# Minibinder contacts with a group II intron maturase

The site on this bacterial group II intron reverse transcriptase/maturase posed a mixed chemical problem. Hydrophobic side chains on its helices lay beside loops rich in arginine, lysine and exposed backbone. A binder had to cover the nonpolar surface without stranding polar groups away from water.

Target sequence, possibly a single domain of the protein: MLEALEKGVKGGVWFSLIDKVYRPSTLYAAWLTVKANKGSAGTDRQSIRDFERNLDDNLTRLHQELQEGRYRPRPIRRVYIDKPGSKAKRPLGIPCVRDRVVQAALRLVIEPIFEREFVETR

Starting 94-residue minibinder: LRERFKEFVREYFGDDPDDEDIEEYVELLEFLTLSALGYAKLSKEDPEAAKQLYSFVSKLMPGYISDDELRSIFKNAGSKEDAVKKVARIFIIA

In silico complex, binder last:
């Protein structure tokens, strides 16, 4: 998988990349990174714990939605943080847990493109 | 990336941004930064794949960022620090 991604940067490979994004193994790995970072629920009020309670079903639904092209991110939850002596600049946008998993999955597919540099610094 | 964005958050929002919502916001900024760096590298080797990566990221961003801001982040993201500064400017500093 990682070797293919590194070589797959050469020419005409987007379909190979998108296929890797919704692969069940990629979605599971993405979930683990989302779980490790924790965080609040989004607008659907589904917490990390709620997502994990039905993990296989939730990941299967994401896989199917992405594969069939019907995945759509849910609205963000806006959070305003007061700033010393000024108006809030930009509200924070908190995605739903399921949408965080999708973002993490894309991150995992993209990250090997740089991994050579980052791995050497580890 | 995470530690760099946490530095920006501390500077502009205060000393104790341990809120779980802040952590998720930092993850979003990391995601955008990494995607822009991936786009820049992919653009050199496979411009069509880079366009499709951008399109996919753009579909994930409604409500977070304007189209002009997204294009600004992805344009000439040549170094990690340049990309970090562009993202921080839009979401944290400005």
């Amino acid at each position: 998988m990682l070797e293919a991604l590194e070589k797959g940067v050469k020419g005409g490979v987007w379909f190979s990349l998108i296929d890797k994004v919704y692969r069940p193994s990629t979605l599971y790995a993405a979930w683990l990174t989302v779980k490790a970072n924790k965080g609040s629920a989004g607008t659907d009020r589904q917490s990390i714990r709620d997502f994990e309670r039905n993990l296989d079903d939730n990941l299967t639904r994401l896989h199917q939605e992405l594969q069939e092209g019907r995945y759509r991110p849910r609205p963000i939850r806006r959070v305003y943080i007061d700033k010393p002596g000024s108006k809030a600049k930009r509200p924070l946008g908190i995605p739903c847990v399921r949408d965080r998993v999708v973002q993490a999955a894309l991150r995992l597919v993209i990250e090997p493109i740089f991994e050579r540099e980052f791995v050497e610094t580890r | 990336l995470r530690e760099r964005f946490k530095e920006f958050v501390r500077e502009y929002f205060g000393d104790d941004p341990d809120d779980e919502d802040i952590e998720e916001y930092v993850e979003l900024l990391e995601f955008l930064t990494l995607s822009a760096l991936g786009y820049a590298k992919l653009s050199k080797e496979d411009p069509e794949a880079a366009k499709q990566l951008y399109s996919f990221v753009s579909k994930l961003m409604p409500g977070y960022i304007s189209d002009d801001e997204l294009r600004s982040i992805f344009k000439n993201a040549g170094s990690k620090e340049d990309a970090v500064k562009k993202v921080a400017r839009i979401f944290i500093i400005a």

All structures and binding effects were computational estimates, and none was tested by experiment. At each step, a script placed mutations in the reference, the best binder so far, and the variant was compared with it. Residues belong to the binder unless identified as the target's.

## The central helices and their flanks

In step 1, the D21A/G38D/L53F mutations were predicted to compromise affinity severely. No reliable binding pose emerged. In helix 2, D21 had hydrogen-bonded to target S40 and paired with target R77, while G38 lay near target I110 and F114. In helix 3, L53 had packed against target W14, L106 and I110. Lost polar bonds, a buried charge or crowding could each have contributed.

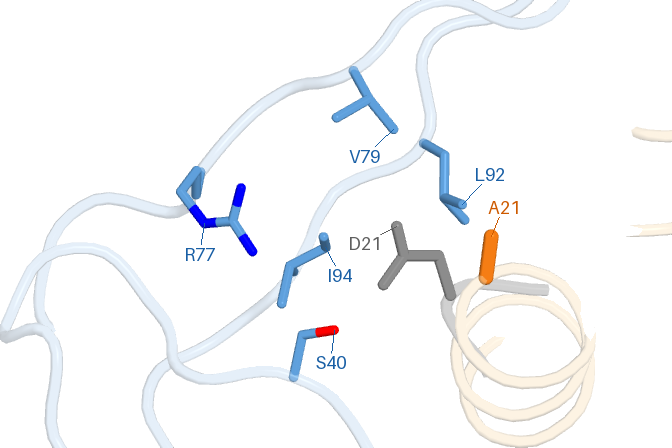
D21A near target S40 and R77, with the old side chain gray, the new one orange and target residues blue. In every panel, a dashed line is a polar contact in that particular model; the description keeps to bonds found in a majority of the models.

Introducing E24I/A49Q in step 2 improved predicted binding, and this variant became the reference. I24, in helix 2, gave up a salt bridge to target R100 but still packed against target G39, I94 and R100, a surface that plausibly suited a nonpolar side chain. E27 now paired with that arginine. In helix 3, Q49 added hydrogen bonds to the target backbone at F15 and L17, which alanine's side chain could not make.

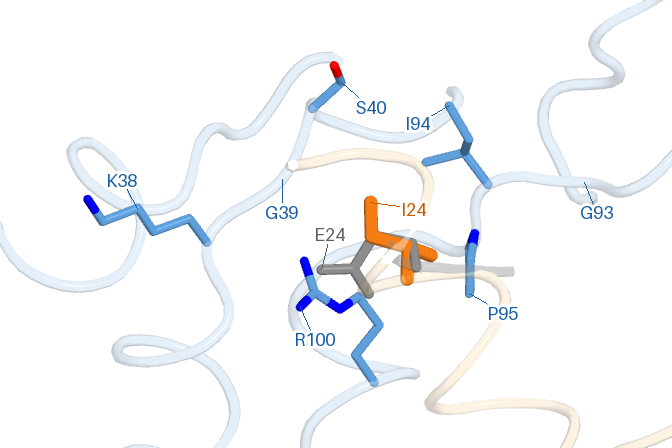
E24I among target G39, I94, P95 and R100.

The modeled grip of Y25V/F31L, in step 3, neither tightened nor loosened, and the reference stood. V25 still met target L92, and L31 kept target Q103 and L106 while adding R107. Although the pose shifted, neither helix 2 position appeared to require a ring.

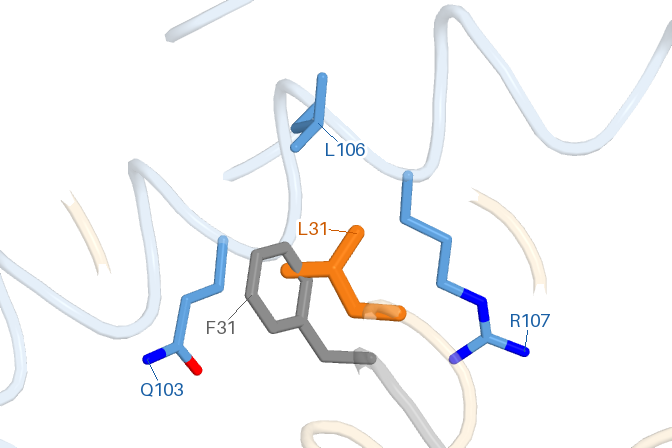
F31L beside target Q103, L106 and R107.

The D21E/I90F/I92T mutations of step 4 lowered predicted affinity and were discarded. D21 had hydrogen-bonded to both the side chain and backbone of target S40. Glutamate kept the charge but lost these bonds, perhaps because it was too long. In helix 5, F90 lost a backbone hydrogen bond to target R90, and T92 lost marginal contacts with target K87 and K89.

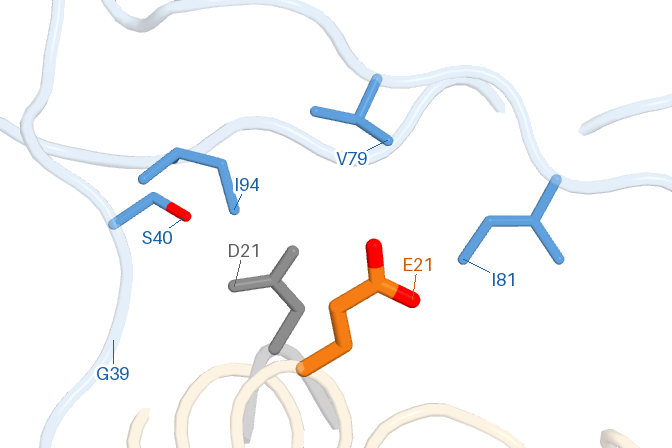
D21E near target S40, V79 and I81.

## The target loop around D82

Step 5 introduced Y12R/D16Y/E27N and brought better predicted binding, making it the new reference. In helix 1, Y12 had only grazed the target. R12 formed a salt bridge with target D82 and hydrogen bonds to the backbone of target K83 and R90, which may have outweighed its proximity to the like-charged target R78. Y16 lightly touched target Y80, as F13 and P17 packed against that ring. N27 kept a hydrogen bond to target N37 but lost the salt bridge to target R100.

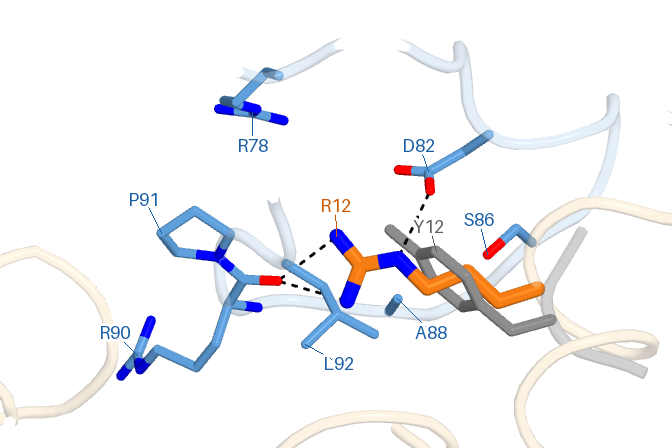
Y12R near target R78, D82 and R90.

In step 6, the predicted grip of R12P/N27L loosened, and the variant was dropped. P12 contacted target S86, K87 and A88 but could not replace arginine's salt bridge. L27 packed against target N37 without hydrogen bonding to it. Both mutations removed polar side-chain interactions, a possible reason for the decline.

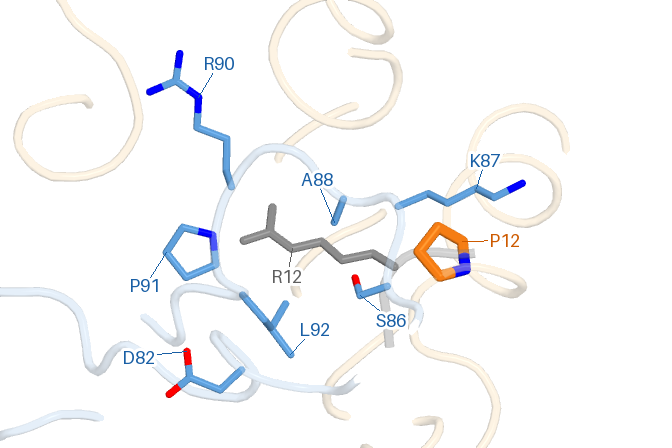
R12P beside target D82, S86, K87 and A88.

## The F114 patch and the backbone near I76

The L37M/G38V/G63Q mutations of step 7 boosted predicted affinity and were carried forward. M37 kept the contact with target F114. Where glycine had offered almost nothing, V38 packed against target I110, I113 and F114, probably filling a hydrophobic gap. The loop residue Q63 turned a marginal contact into hydrogen bonds with the target backbone at R74 and I76, plus packing on target P75 and I76. The three contributions could not be separated.

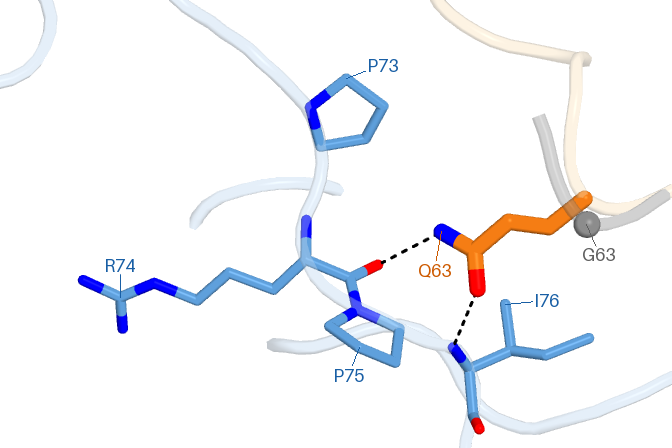
G63Q alongside target R74, P75 and I76.

Introducing Y16D/L34V/Q49L in step 8 produced no clear shift in predicted binding, so the reference stayed. D16 lost contact with target Y80, and the shorter V34 kept target I110 but lost E111 and F114. L49 packed on target W14 and L17, where Q49 had by then made only light contact, possibly offsetting those losses.

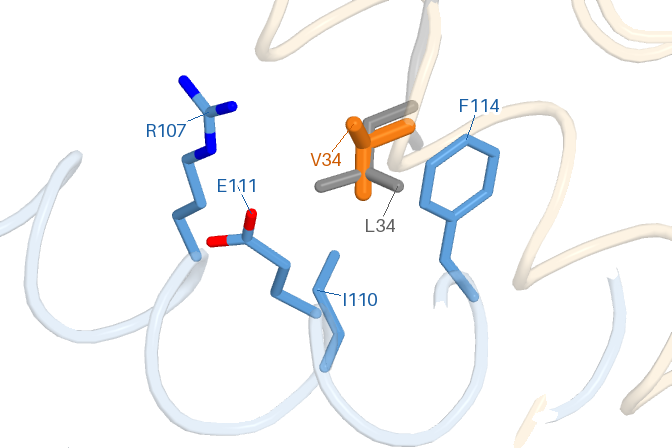
L34V near target I110, E111 and F114.

## The helical face around R107

The modeled grip of P17L/F31L, in step 9, matched that of the reference, which was retained. L17 moved from target Y80 to V79, while L31 preserved all of phenylalanine's partners, target Q103, L106 and R107. R12 lost its salt bridge to target D82 without an evident net cost, so that bond did not appear indispensable.

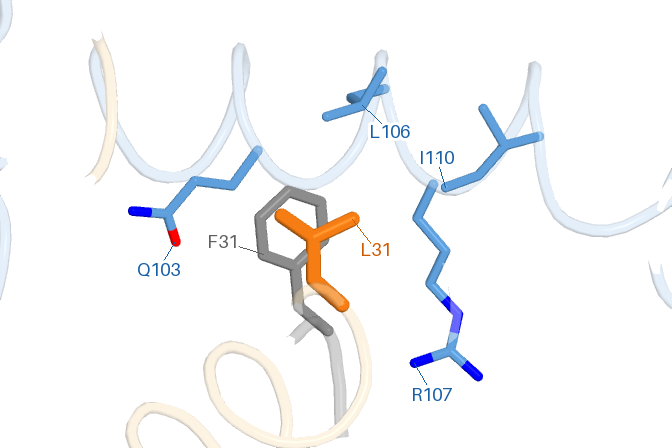
F31L against target Q103, L106 and R107.

In step 10, the Y16M/E30Y/F91D mutations sharply reduced predicted affinity and were rejected. M16 lost the packing on target Y80. Y30 exchanged a salt bridge with target R107 for packing and a hydrogen bond to target E111. D91 gained a salt bridge to target R90 but gave up aromatic packing against target R90 and L92. The new polar bonds apparently did not repay these losses, which came with a weakened hold of R12 on the target loop.

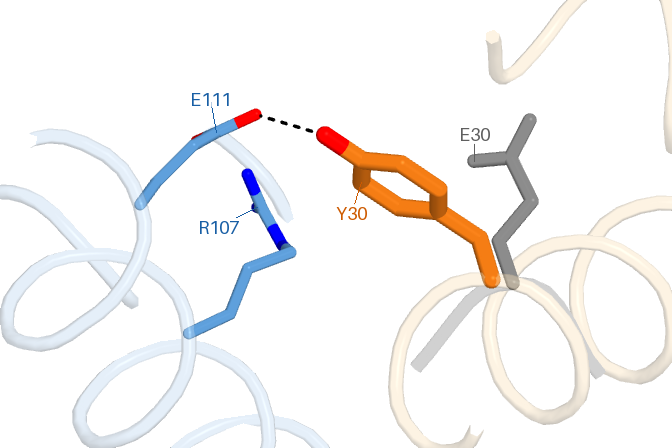
E30Y beside target R107 and E111.

Adding D18V/N27S in step 11 left predicted binding about the same and the reference in place. Loop position 18 only brushed target Y80 with either side chain. S27 lost the hydrogen bond to target N37, suggesting that this bond was dispensable and a weak explanation for step 6.

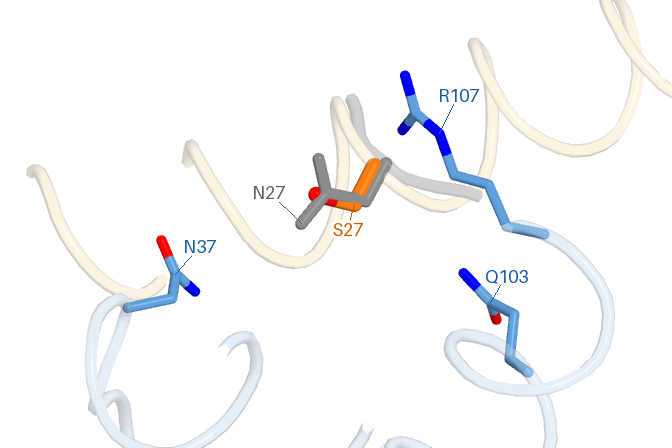
N27S near target N37, Q103 and R107.

The predicted grip of F31I/D46Y/Q63I, in step 12, was essentially unchanged, and the variant was not adopted. I31 kept target Q103 and R107 but lost L106, and I63 lost all of glutamine's steady contacts. Y46, in a loop previously clear of the target, reached target V9. That gain may have compensated, but the contacts did not fully explain the outcome.

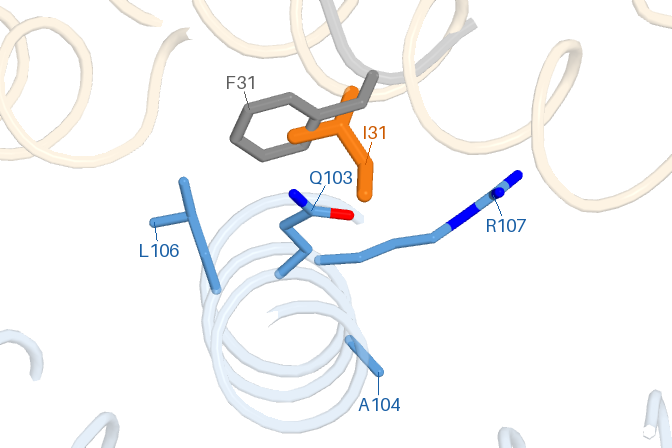
F31I near target Q103, L106 and R107.

The L34I/Q52E/E69Q mutations of step 13 compromised predicted affinity and were set aside. I34 kept leucine's partners, target I110, E111 and F114. In helix 3, E52 still bonded to the backbone of target L17 but lost the hydrogen bond to target S16. In helix 4, Q69 lost the salt bridge to target R90. R12 also left target D82 and approached target R90, a potentially repulsive arrangement.

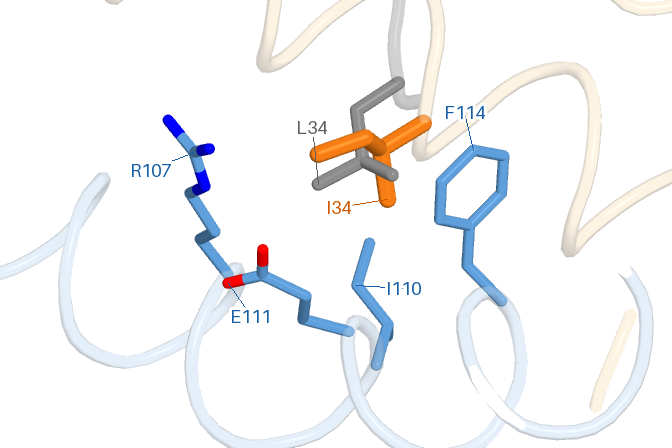
L34I against target I110, E111 and F114.

## The surfaces around I94 and Y71

Introducing D21V/I24A/S35D in step 14 weakened predicted binding, and the reference stood. V21 packed on target V79 and L92 but lost aspartate's hydrogen bonds to target S40 and Y80, although E20 took over bonding to target S40. A24 was apparently too small to cover target G39, I94, P95 and R100 as isoleucine had. D35 placed a charge near the nonpolar target L106 and I110.

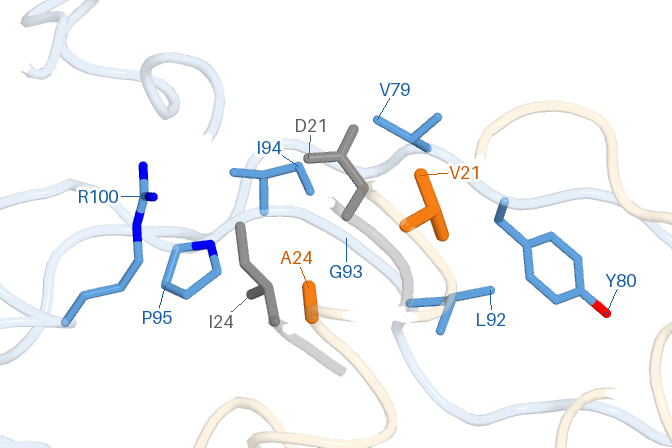
D21V and I24A near target Y80, L92, I94 and R100.

In step 15, the modeled grip of R10G/L60E/A94S loosened, and it was discarded. In helix 3, L60 had packed on target Y71, whereas E60 only grazed target Y71, P73 and V102, a largely nonpolar setting for a carboxylate. S94 lost contact with target K87. Position 10 remained marginal to the interface, though glycine may have destabilized helix 1.

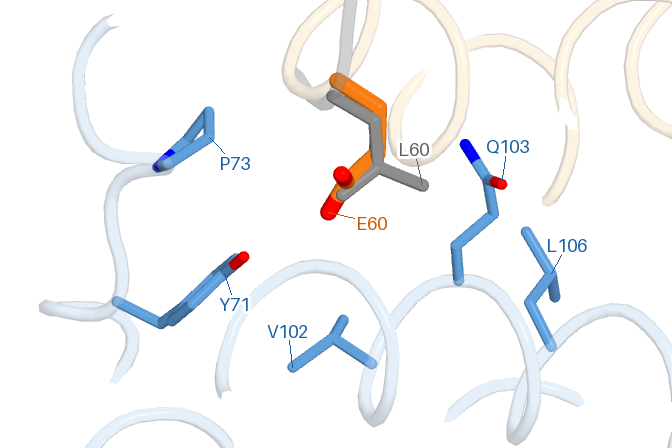
L60E near target Y71, P73 and V102.

The L42H/K59M/E69Q mutations of step 16 reduced predicted affinity and were not kept. H42 made new contacts with target I113 and E117, and M59 replaced a like-charge approach to target R72 with packing on target Y71 and P73. Against these gains, Q69 again lost target R90, and R12 again moved from target D82 toward that arginine. The repetition suggested that E69 helped balance the positive charge there, although E69Q was never tested alone.

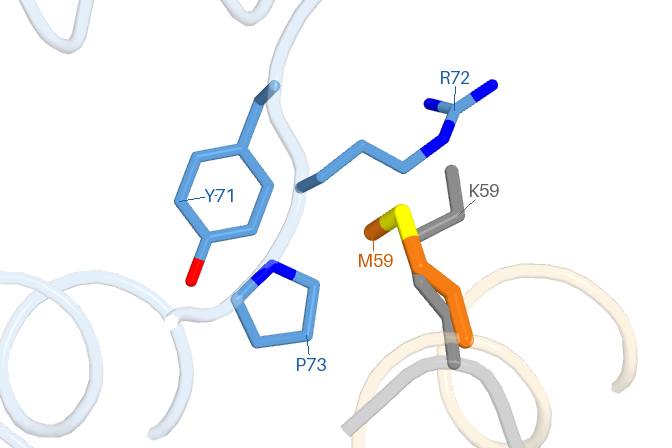
K59M beside target Y71, R72 and P73.

## The hydrophobic core and its polar rim

Introducing F31H/Q52D/Q63N in step 17 brought a predicted decline in binding, leaving the reference unchanged. The more polar H31 retained only target L106. The shorter D52 lost both hydrogen bonds, to target S16 and L17, and N63 kept only the bond to the backbone of target R74. Since step 12 had tolerated the loss of Q63, positions 31 and 52 were the likelier causes.

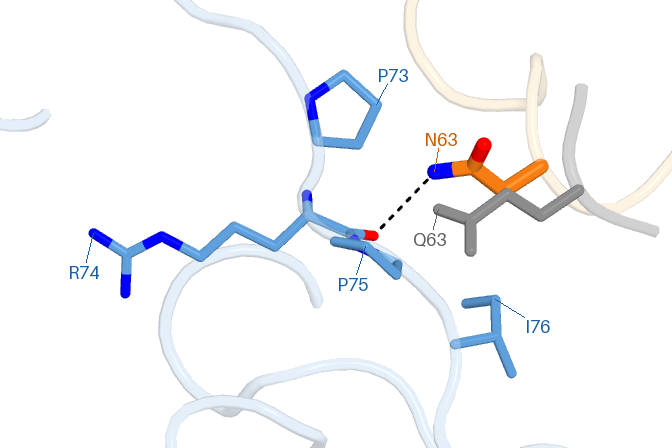
Q63N alongside target R74, P75 and I76.

The predicted grip of Y25L/I92M, in step 18, neither tightened nor loosened, and the reference was retained. L25 lost target Y80 but kept target L92, G93 and I94, while position 92 stayed peripheral. As in step 3, an aliphatic side chain seemed sufficient at position 25.

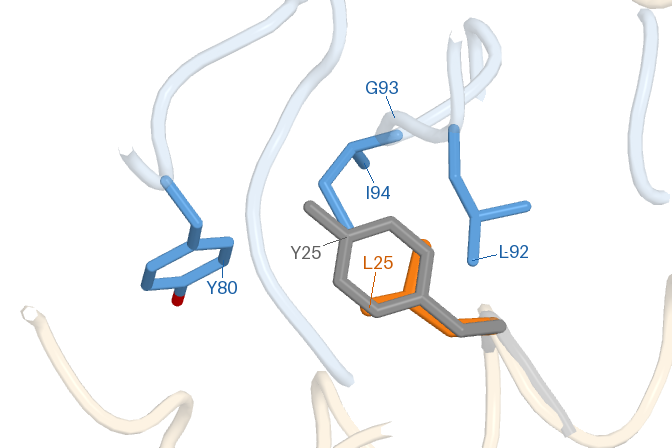
Y25L near target Y80, L92, G93 and I94.

In step 19, the N27L/L34N/F56I mutations compromised predicted affinity and were rejected. L27 lost the hydrogen bond to target N37. The polar N34 kept target F114 but lost I110 and E111. In helix 3, I56 retained target I18 and L106 and gained L17, but no longer reached target V21 or V102. Thinner hydrophobic packing was a plausible cause.

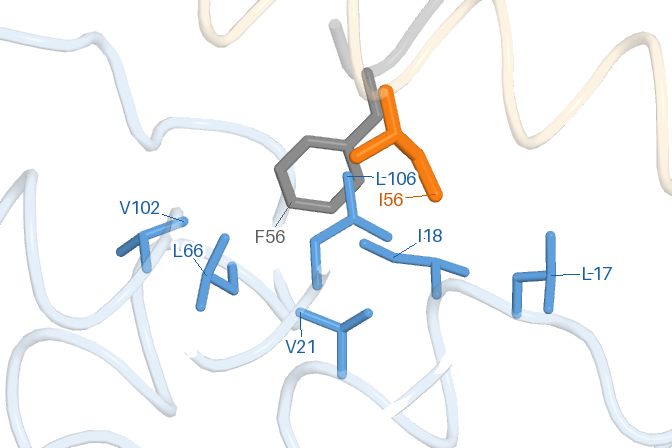
F56I among target L17, I18, V21, V102 and L106.

## What the target wanted from a binder

The best design came from step 7 and was predicted to bind far better than the start, with a confidently modeled interface. It carried Y12R/D16Y/E24I/E27N/L37M/G38V/A49Q/G63Q.

Its sequence: LRERFKEFVRERFGDYPDDEDIEIYVNLLEFLTLSAMVYAKLSKEDPEQAKQLYSFVSKLMPQYISDDELRSIFKNAGSKEDAVKKVARIFIIA

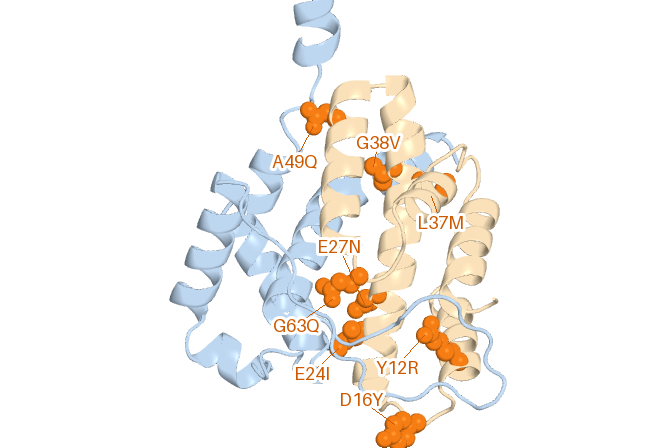
The final complex, with the target pale blue, the binder pale orange and side chains that differ from the start as orange spheres.

Because mutations came in groups, preferences at single positions remained inferences. The predictions favored a hydrophobic core of F31, L34, M37, V38, L53 and F56 against the target helix bearing L106, I110 and F114, with F56 also reaching target I18 and V21. On the flanks, they favored nonpolar packing by I24 and Y25 near target I94, L60 on target Y71, and F13 and F91 on target L92. Smaller aliphatic residues were tolerated at positions 25 and 31.

Around this core, the predictions favored polar side chains with suitable reach and charge: D21 for target S40, R12 for the target loop around D82, E30 for target R107, E69 for target R90, and Q52 and Q63 for exposed target backbone. The individual bonds made by R12, N27 and Q63 could be lost without a clear net penalty.

The predictions disfavored combinations that put charged or polar groups on nonpolar surface, notably at positions 31, 34, 35, 38, 60 and 91. They also disfavored those that shrank I24 or F56, replaced D21, or removed the negative charge of E30 or E69.